The target is peptide methionine sulfoxide reductase MsrA from Malacoplasma penetrans.

Target sequence: MIKKIYLAGGCFWGIEQYYNLNQKIISTNVGYLNSKIDNPTYKDVCNNITDAVEAVELTYDDQVISLNEIIDLLFKVIDPTSINKQGNDIGRQYRTGIYSRDSNELMAIQEKINELQNNYSKLIQTEVMLVDNYYLAEEYHQKYLEKNPNGYCHINLKAK

Starting minibinder: MSERRRMFLELTPEQQERAREFMRNMREGAREDGDPFAEDLYPPEPDPENAFYKHDLERITSWLLNQ

Predicted structure:
Amino acid sequence: MIKKIYLAGGCFWGIEQYYNLNQKIISTNVGYLNSKIDNPTYKDVCNNITDAVEAVELTYDDQVISLNEIIDLLFKVIDPTSINKQGNDIGRQYRTGIYSRDSNELMAIQEKINELQNNYSKLIQTEVMLVDNYYLAEEYHQKYLEKNPNGYCHINLKAK
Amino acid sequence: MSERRRMFLELTPEQQERAREFMRNMREGAREDGDPFAEDLYPPEPDPENAFYKHDLERITSWLLNQ
């Protein structure tokens, strides 16, 4: 079945490219998730007036790749125990998270997180909650590292 | 002198030019998206006191220093 999931792991340029390079992923886009204001811009998010997170919308076929596999991949490239930062990126917009429009799916995600906790001495801080809203980021941000291969990237794109 | 300006000055001239190119790309993106403040937010020369420019300048500078 074709499904969507929303992932936050710091700068959405790197997270998008990490999954966009994976042949099992159907498509990606980037946006601002769970904003307290309507139609947030990149400037609004950077000025911390939205409480939004930089997120990637993944479209996948759950017969090709499972949600648990997608979460495993995410945890290879993020620090899930950090608070409001990833690498050199500091701010609420860089917190980690896994978001769904399906509340039953959130329970399964939390169970997966509970299993992953065994690999960490610190508590996993990755946010697990419903998508309240999702606003596509500006076109300039879409597929940024595909357009700019030598551009800023906070993660190891080769991690598997 | 701010910490942001000190970090930028630690970059080599080549790295400073890469940071300027990054900032120009952000300006062009903001212009294409219709942001009326694109020119004020991303001037041709780095200004570490600009709040919006501060964020992006810090990110690119830190990344370049750790290459």

All structures and binding outcomes here were computed by a model, and none was measured.

The first step, F37Y+R59F+N66Y, ranked worse than the starting design, which remained the baseline. Binder Arg59, on helix 4, had formed a salt bridge with target Asp89, hydrogen-bonded to Tyr42 and Tyr94, and rested against Tyr152. Binder Phe37 and Asn66 had only grazed the target. The edited binder could not be placed reliably. Phenylalanine's lack of charge and hydrogen-bonding groups is a plausible cause, though the edits were not separated.

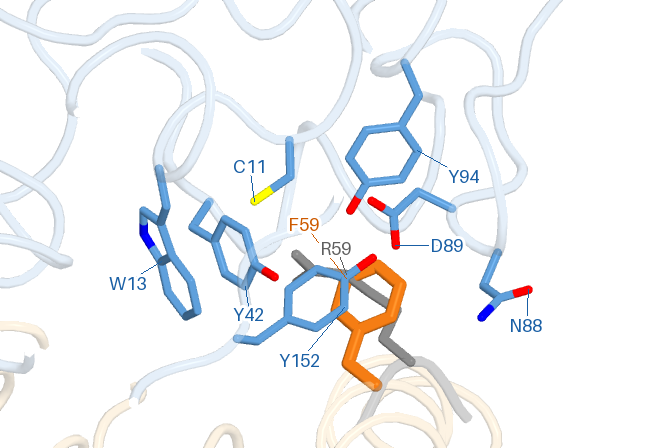
R59F, with the old side chain in gray, the new one in orange, and target residues including Tyr42, Asp89 and Tyr94 in blue. In every panel, a dashed line is a polar contact in that particular model; the text follows the consensus of the predictions, so the two can differ.

Step 2 tried R59Y alone and was also predicted to bind worse. No dependable binding position emerged. Tyrosine has a hydroxyl for hydrogen bonding, but it cannot replace the positive charge facing target Asp89.

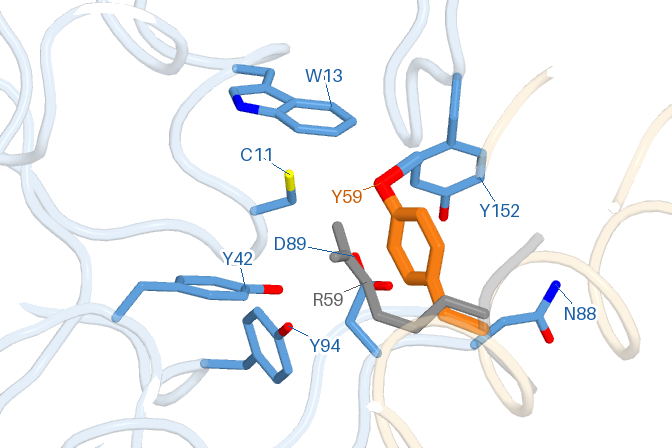
R59Y among target Tyr42, Asp89, Tyr94 and Tyr152.

N25Q+D33E+W63N, in step 3, was inferior by the score. Binder Trp63 had lain against target Gly151 and Tyr152 and hydrogen-bonded to the backbone of Cys153. Binder Asp33 had touched target Glu138, while binder Asn25 hardly reached the surface. The new complex was uncertain, perhaps because asparagine covers far less area than tryptophan, although the other edits may have contributed.

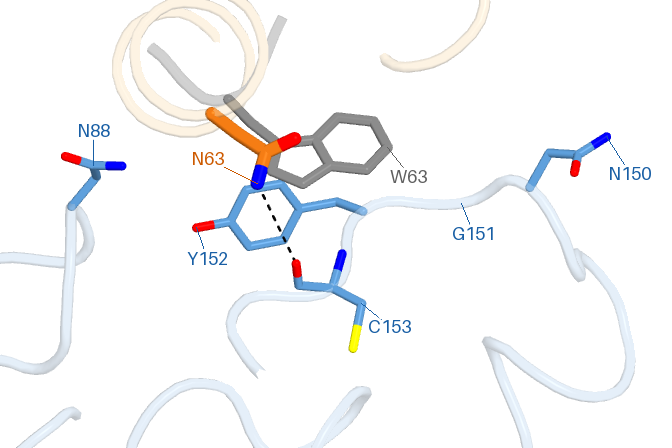
W63N beside target Gly151, Tyr152 and Cys153.

In step 4, R59N ranked worse. Asparagine is polar but short and neutral, so it probably could not span arginine's network with target Asp89, Tyr42 and Tyr94. The model found no convincing fit.

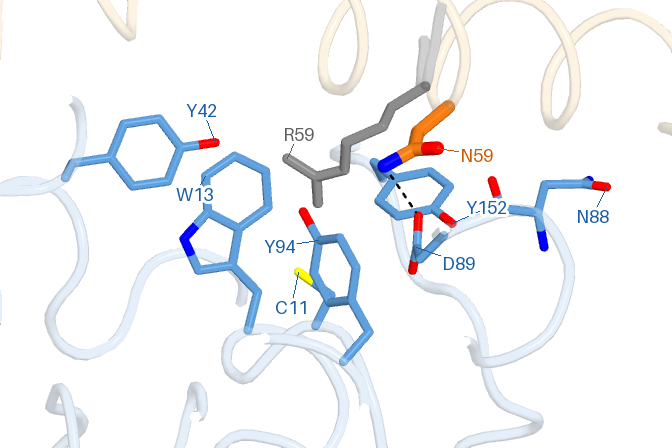
R59N with target Tyr42, Asp89 and Tyr94.

Step 5 combined D33K+F52W+S62M and was predicted to bind worse. It reversed the charge next to target Glu138, enlarged a loop residue that skimmed target Lys43, and replaced the small serine against target Asn88. With no trustworthy placement to inspect, the loss could not be assigned to any one edit.

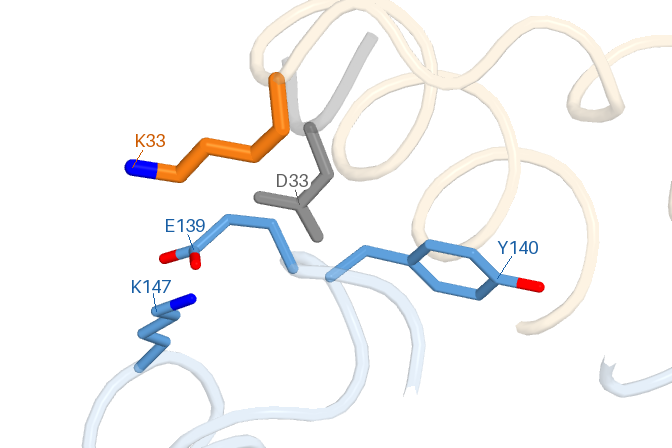
D33K near target Glu139, Tyr140 and Lys147, with the old binder overlaid on the new pose.

Step 6, G29A, ranked far better and became the baseline. Glycine on binder helix 2 had scarcely reached target Tyr140, whereas alanine's methyl group packed against it. Nearby, binder Ala30 gained contact with the same tyrosine and binder Met26 with target Tyr144, although binder Asp35 came close to the like charge of target Glu138. Alanine also favors helices more than glycine does, so it may have both filled a gap and steadied the helix.

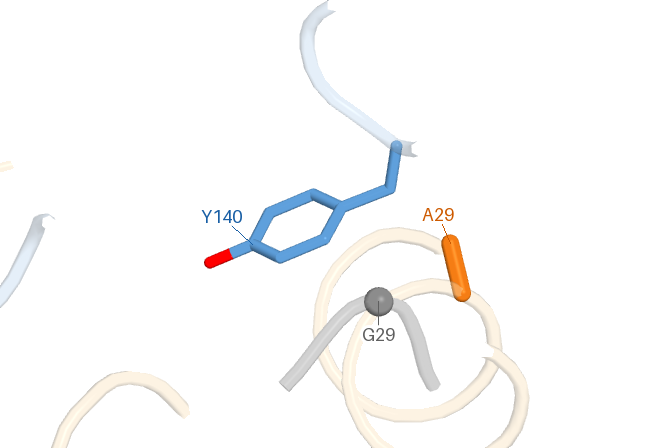
G29A next to target Tyr140.

Built on that baseline, D33R was predicted to bind far worse in step 7. Binder Asp33 had by now settled against target Glu139 and Tyr140, hydrogen-bonding to their backbone. A carboxylate can accept hydrogen bonds from backbone NH groups, while arginine's side chain is a donor, which may explain why the binder no longer docked convincingly.

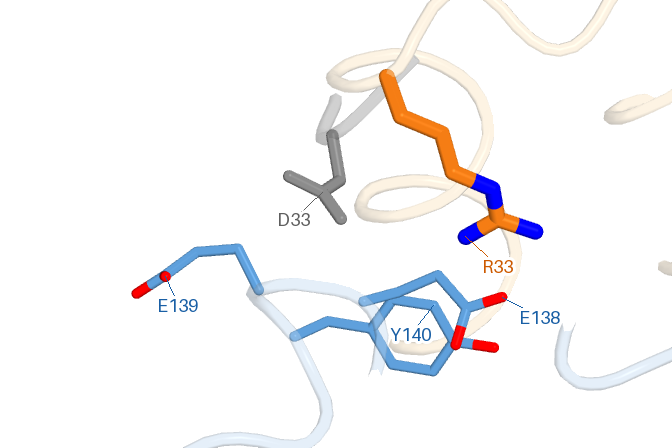
D33R alongside target Glu138, Glu139 and Tyr140.

Step 8, F22Y+R59I+W63L, was far inferior by the score. It added a hydroxyl to the ring resting on target Trp13, removed the charge paired with target Asp89, and took away the indole that bonded to the backbone of target Cys153. Any of these could have left the complex as poorly defined as it was.

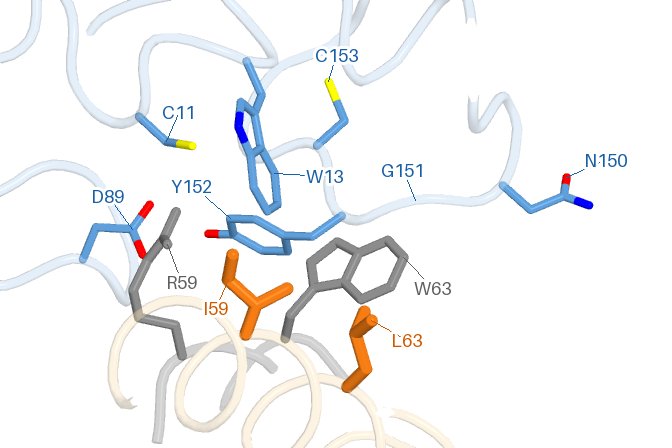
R59I and W63L with target Trp13, Asp89, Tyr152 and Cys153.

R59K ranked far worse in step 9, and its binding position was unresolved. Lysine retains the positive charge, so charge alone appeared insufficient. Arginine's flat guanidinium group can donate hydrogen bonds in several directions, which likely let it engage target Asp89, Tyr42 and Tyr94 together.

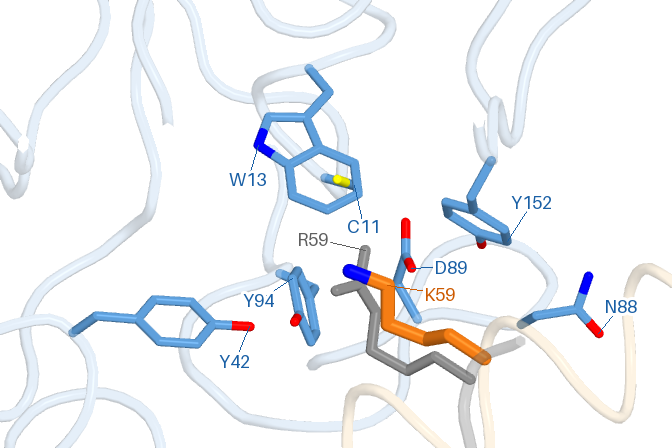
R59K amid target Tyr42, Asp89, Tyr94 and Tyr152.

With R18T, step 10 ranked about the same, and the edit was not kept. Binder Arg18 had only brushed target Asn150, and threonine made no lasting contact. Elsewhere, binder His55 gained a hydrogen bond to target Gln93, while binder Asp33 and Trp63 lost theirs to the target backbone at Glu139 and Cys153. Position 18 seemed to contribute little.

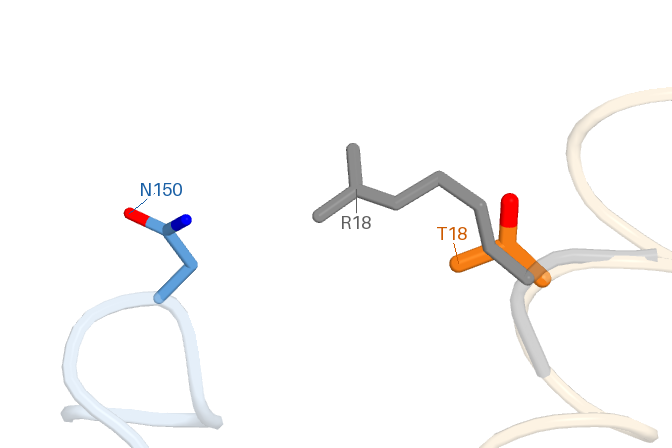
R18T near target Asn150.

Step 11, I60Y, was level with the baseline by the score and was set aside. Both side chains leaned on target Tyr152, suggesting that the site had room for a ring without needing one. New contacts from binder Phe52 to target Lys43, Cys46 and Asn47 brought no clear benefit.

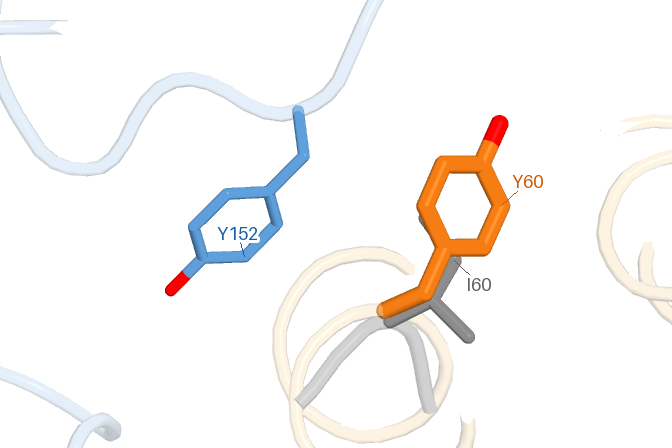
I60Y beside target Tyr152.

L9E, in step 12, was predicted to bind far worse. Neither side chain at this helix 1 position touched the target consistently, yet binder Arg59 lost its hold on target Tyr94, and binder Ile60 left target Tyr152. A new contact between binder Phe37 and target Thr41 did not compensate. Replacing a hydrophobic residue with a charged one may have disturbed the binder's own fold, though the contacts cannot establish that.

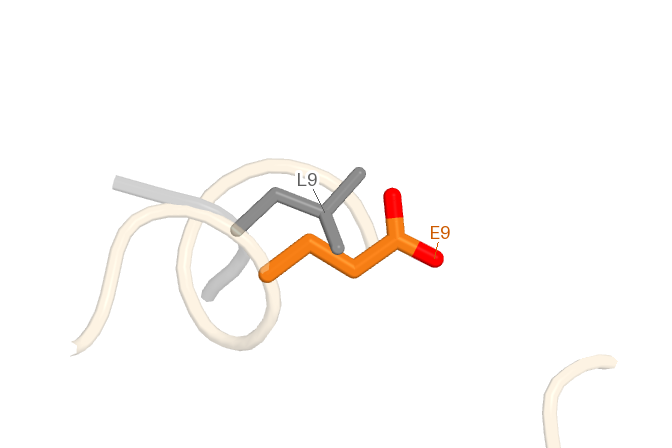
L9E, with no target residue close enough to be drawn.

In step 13, N66Q left the ranking essentially unchanged and was not carried forward. The longer glutamine hydrogen-bonded to target Asn88, which asparagine had only grazed, and other binder residues gained contacts with target Thr41, Lys43 and Asn47. Meanwhile, binder Asp33 lost its bond to the backbone of target Glu139, so gains and losses may have canceled.

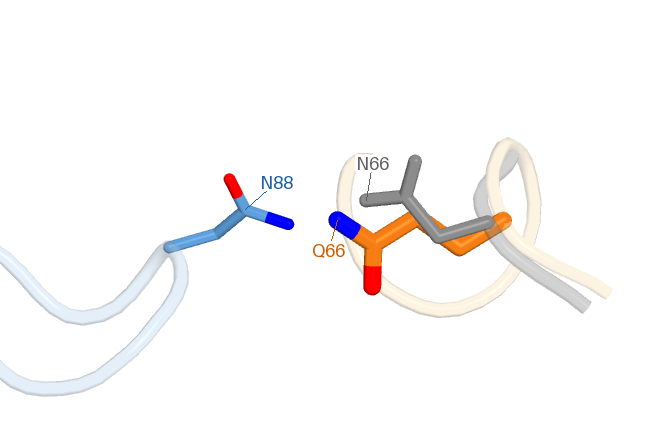
N66Q next to target Asn88.

Step 14 introduced D35F, which was far inferior by the score. Despite sitting near negatively charged target Glu138, the binder's loop residue Asp35 had packed against target Tyr140 and hydrogen-bonded to it. Phenylalanine gave no reliable complex. The lost bond or the added bulk presumably mattered more than any relief from repulsion.

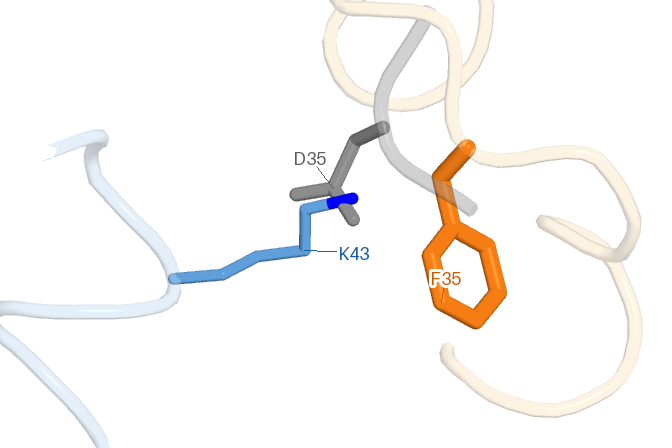
D35F and target Lys43, with the old binder overlaid on the new pose.

R59V ranked far worse in step 15. Valine still touched target Tyr152 but made none of arginine's polar interactions. Binder Asp35 also lost target Tyr140, which instead hydrogen-bonded to the binder's own Tyr42, and binder Ile60 lost target Tyr152. Hydrophobic contact at position 59 was apparently a poor substitute for the polar network.

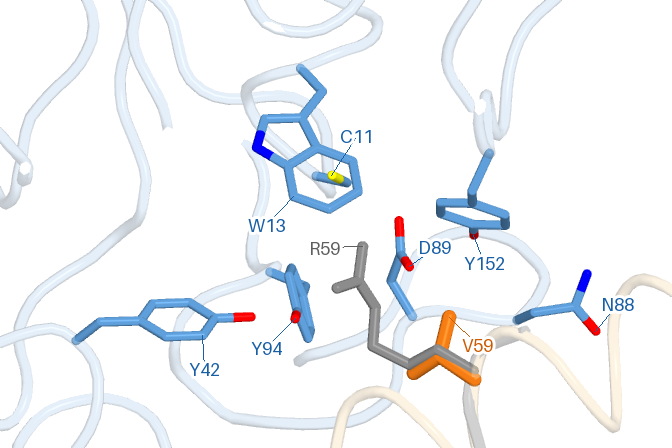
R59V among target Tyr42, Asp89, Tyr94 and Tyr152.

Step 16, H55W, was predicted to bind about as well as the baseline, which stayed in place. Histidine had packed against target Cys46 and Tyr94 and hydrogen-bonded to the latter. Tryptophan bonded to the backbone of Cys46 instead, lying against that residue and Asn47, while binder Ile60 slipped off target Tyr152. It looked like an even trade.

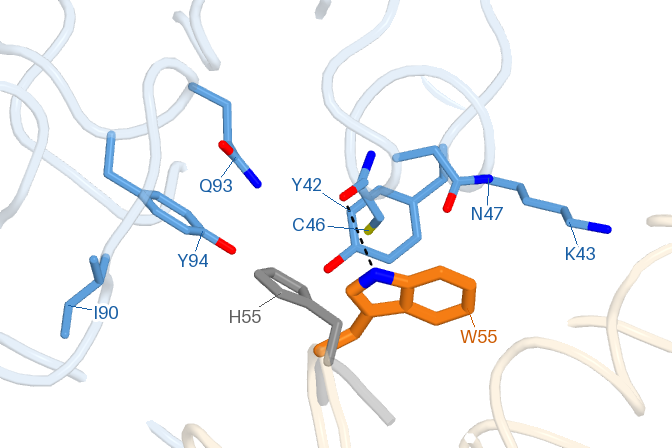
H55W with target Cys46, Asn47 and Tyr94.

F37N was superior by the score in step 17 and joined G29A in the baseline. Both the old and new loop residues rested on target Lys43, so the contacts did not explain the gain. A small polar side chain may simply be more comfortable beside a charged lysine.

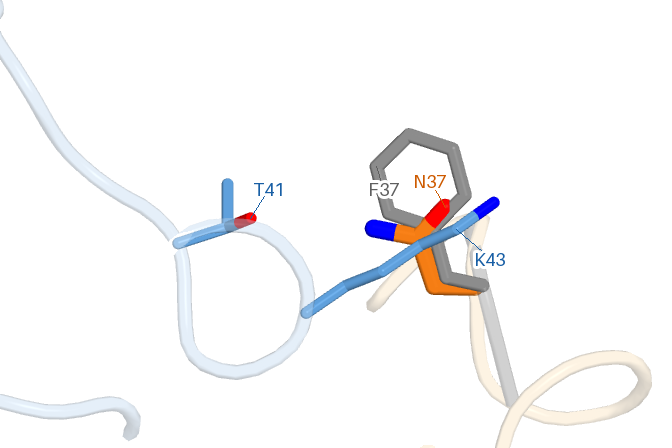
F37N beside target Thr41 and Lys43.

Step 18, N37D+P48L+I60M, ranked better than that new baseline and was kept. Binder Asp37 preserved the contact with target Lys43 and added a salt bridge to it. Methionine, like isoleucine before it, lay against target Tyr152, and binder position 48 had no stable target contact before or after. The charge pair is the most visible explanation, but its effect was not isolated.

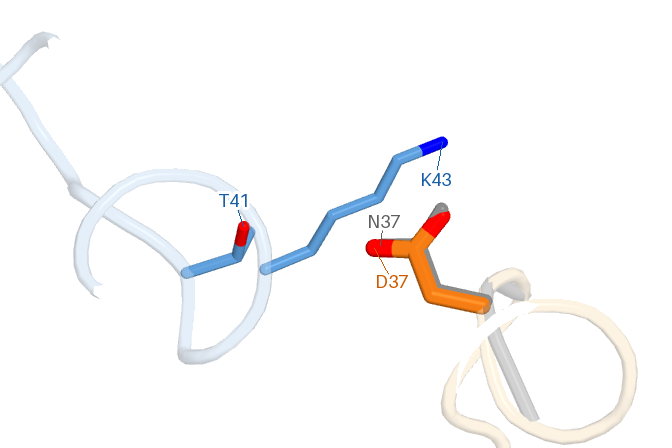
N37D beside target Thr41 and Lys43.

The best design overall carried G29A+F37D+P48L+I60M. It was predicted to bind far better than the start, and its interface was modelled with confidence.

Final sequence: MSERRRMFLELTPEQQERAREFMRNMREAAREDGDPDAEDLYPPEPDLENAFYKHDLERMTSWLLNQ

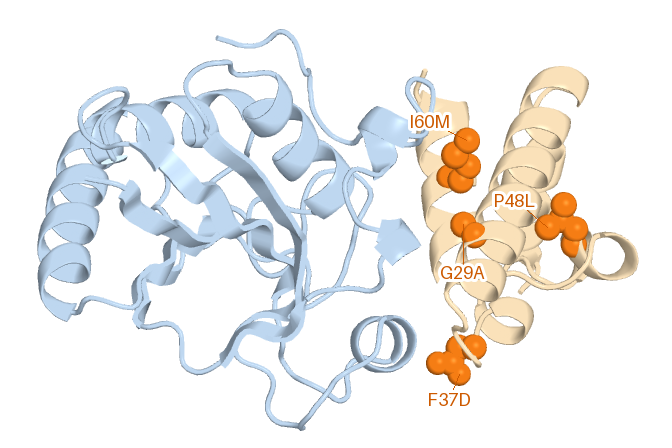
The whole final complex, with the target in pale blue, the binder in pale orange and side chains that differ from the start as orange spheres.

Against this target, the predictions favor arginine at binder position 59, reaching target Asp89, Tyr42 and Tyr94. Every replacement ranked worse, including lysine. Around it on helix 4, the best design retained Asp56 against target Tyr42 and Trp63 along target Gly151 to Cys153, though Asp56 was never edited and Trp63 only in combinations. Position 60 accommodated several sizable, largely hydrophobic side chains against target Tyr152, and binder positions 18, 55 and 66 tolerated the edits tried.

Around target Tyr140, the predictions favor alanine over glycine at binder position 29 and short hydrogen-bond acceptors, here aspartates, at 33 and 35, with hydrophobic Phe22 and Met26 covering target Trp13. Opposite target Lys43, they prefer a small polar residue at 37, possibly best an acidic one. They argue against a long, positively charged side chain at 33, a bulky nonpolar ring at 35, and an acidic replacement for binder Leu9, even though it lies away from the interface.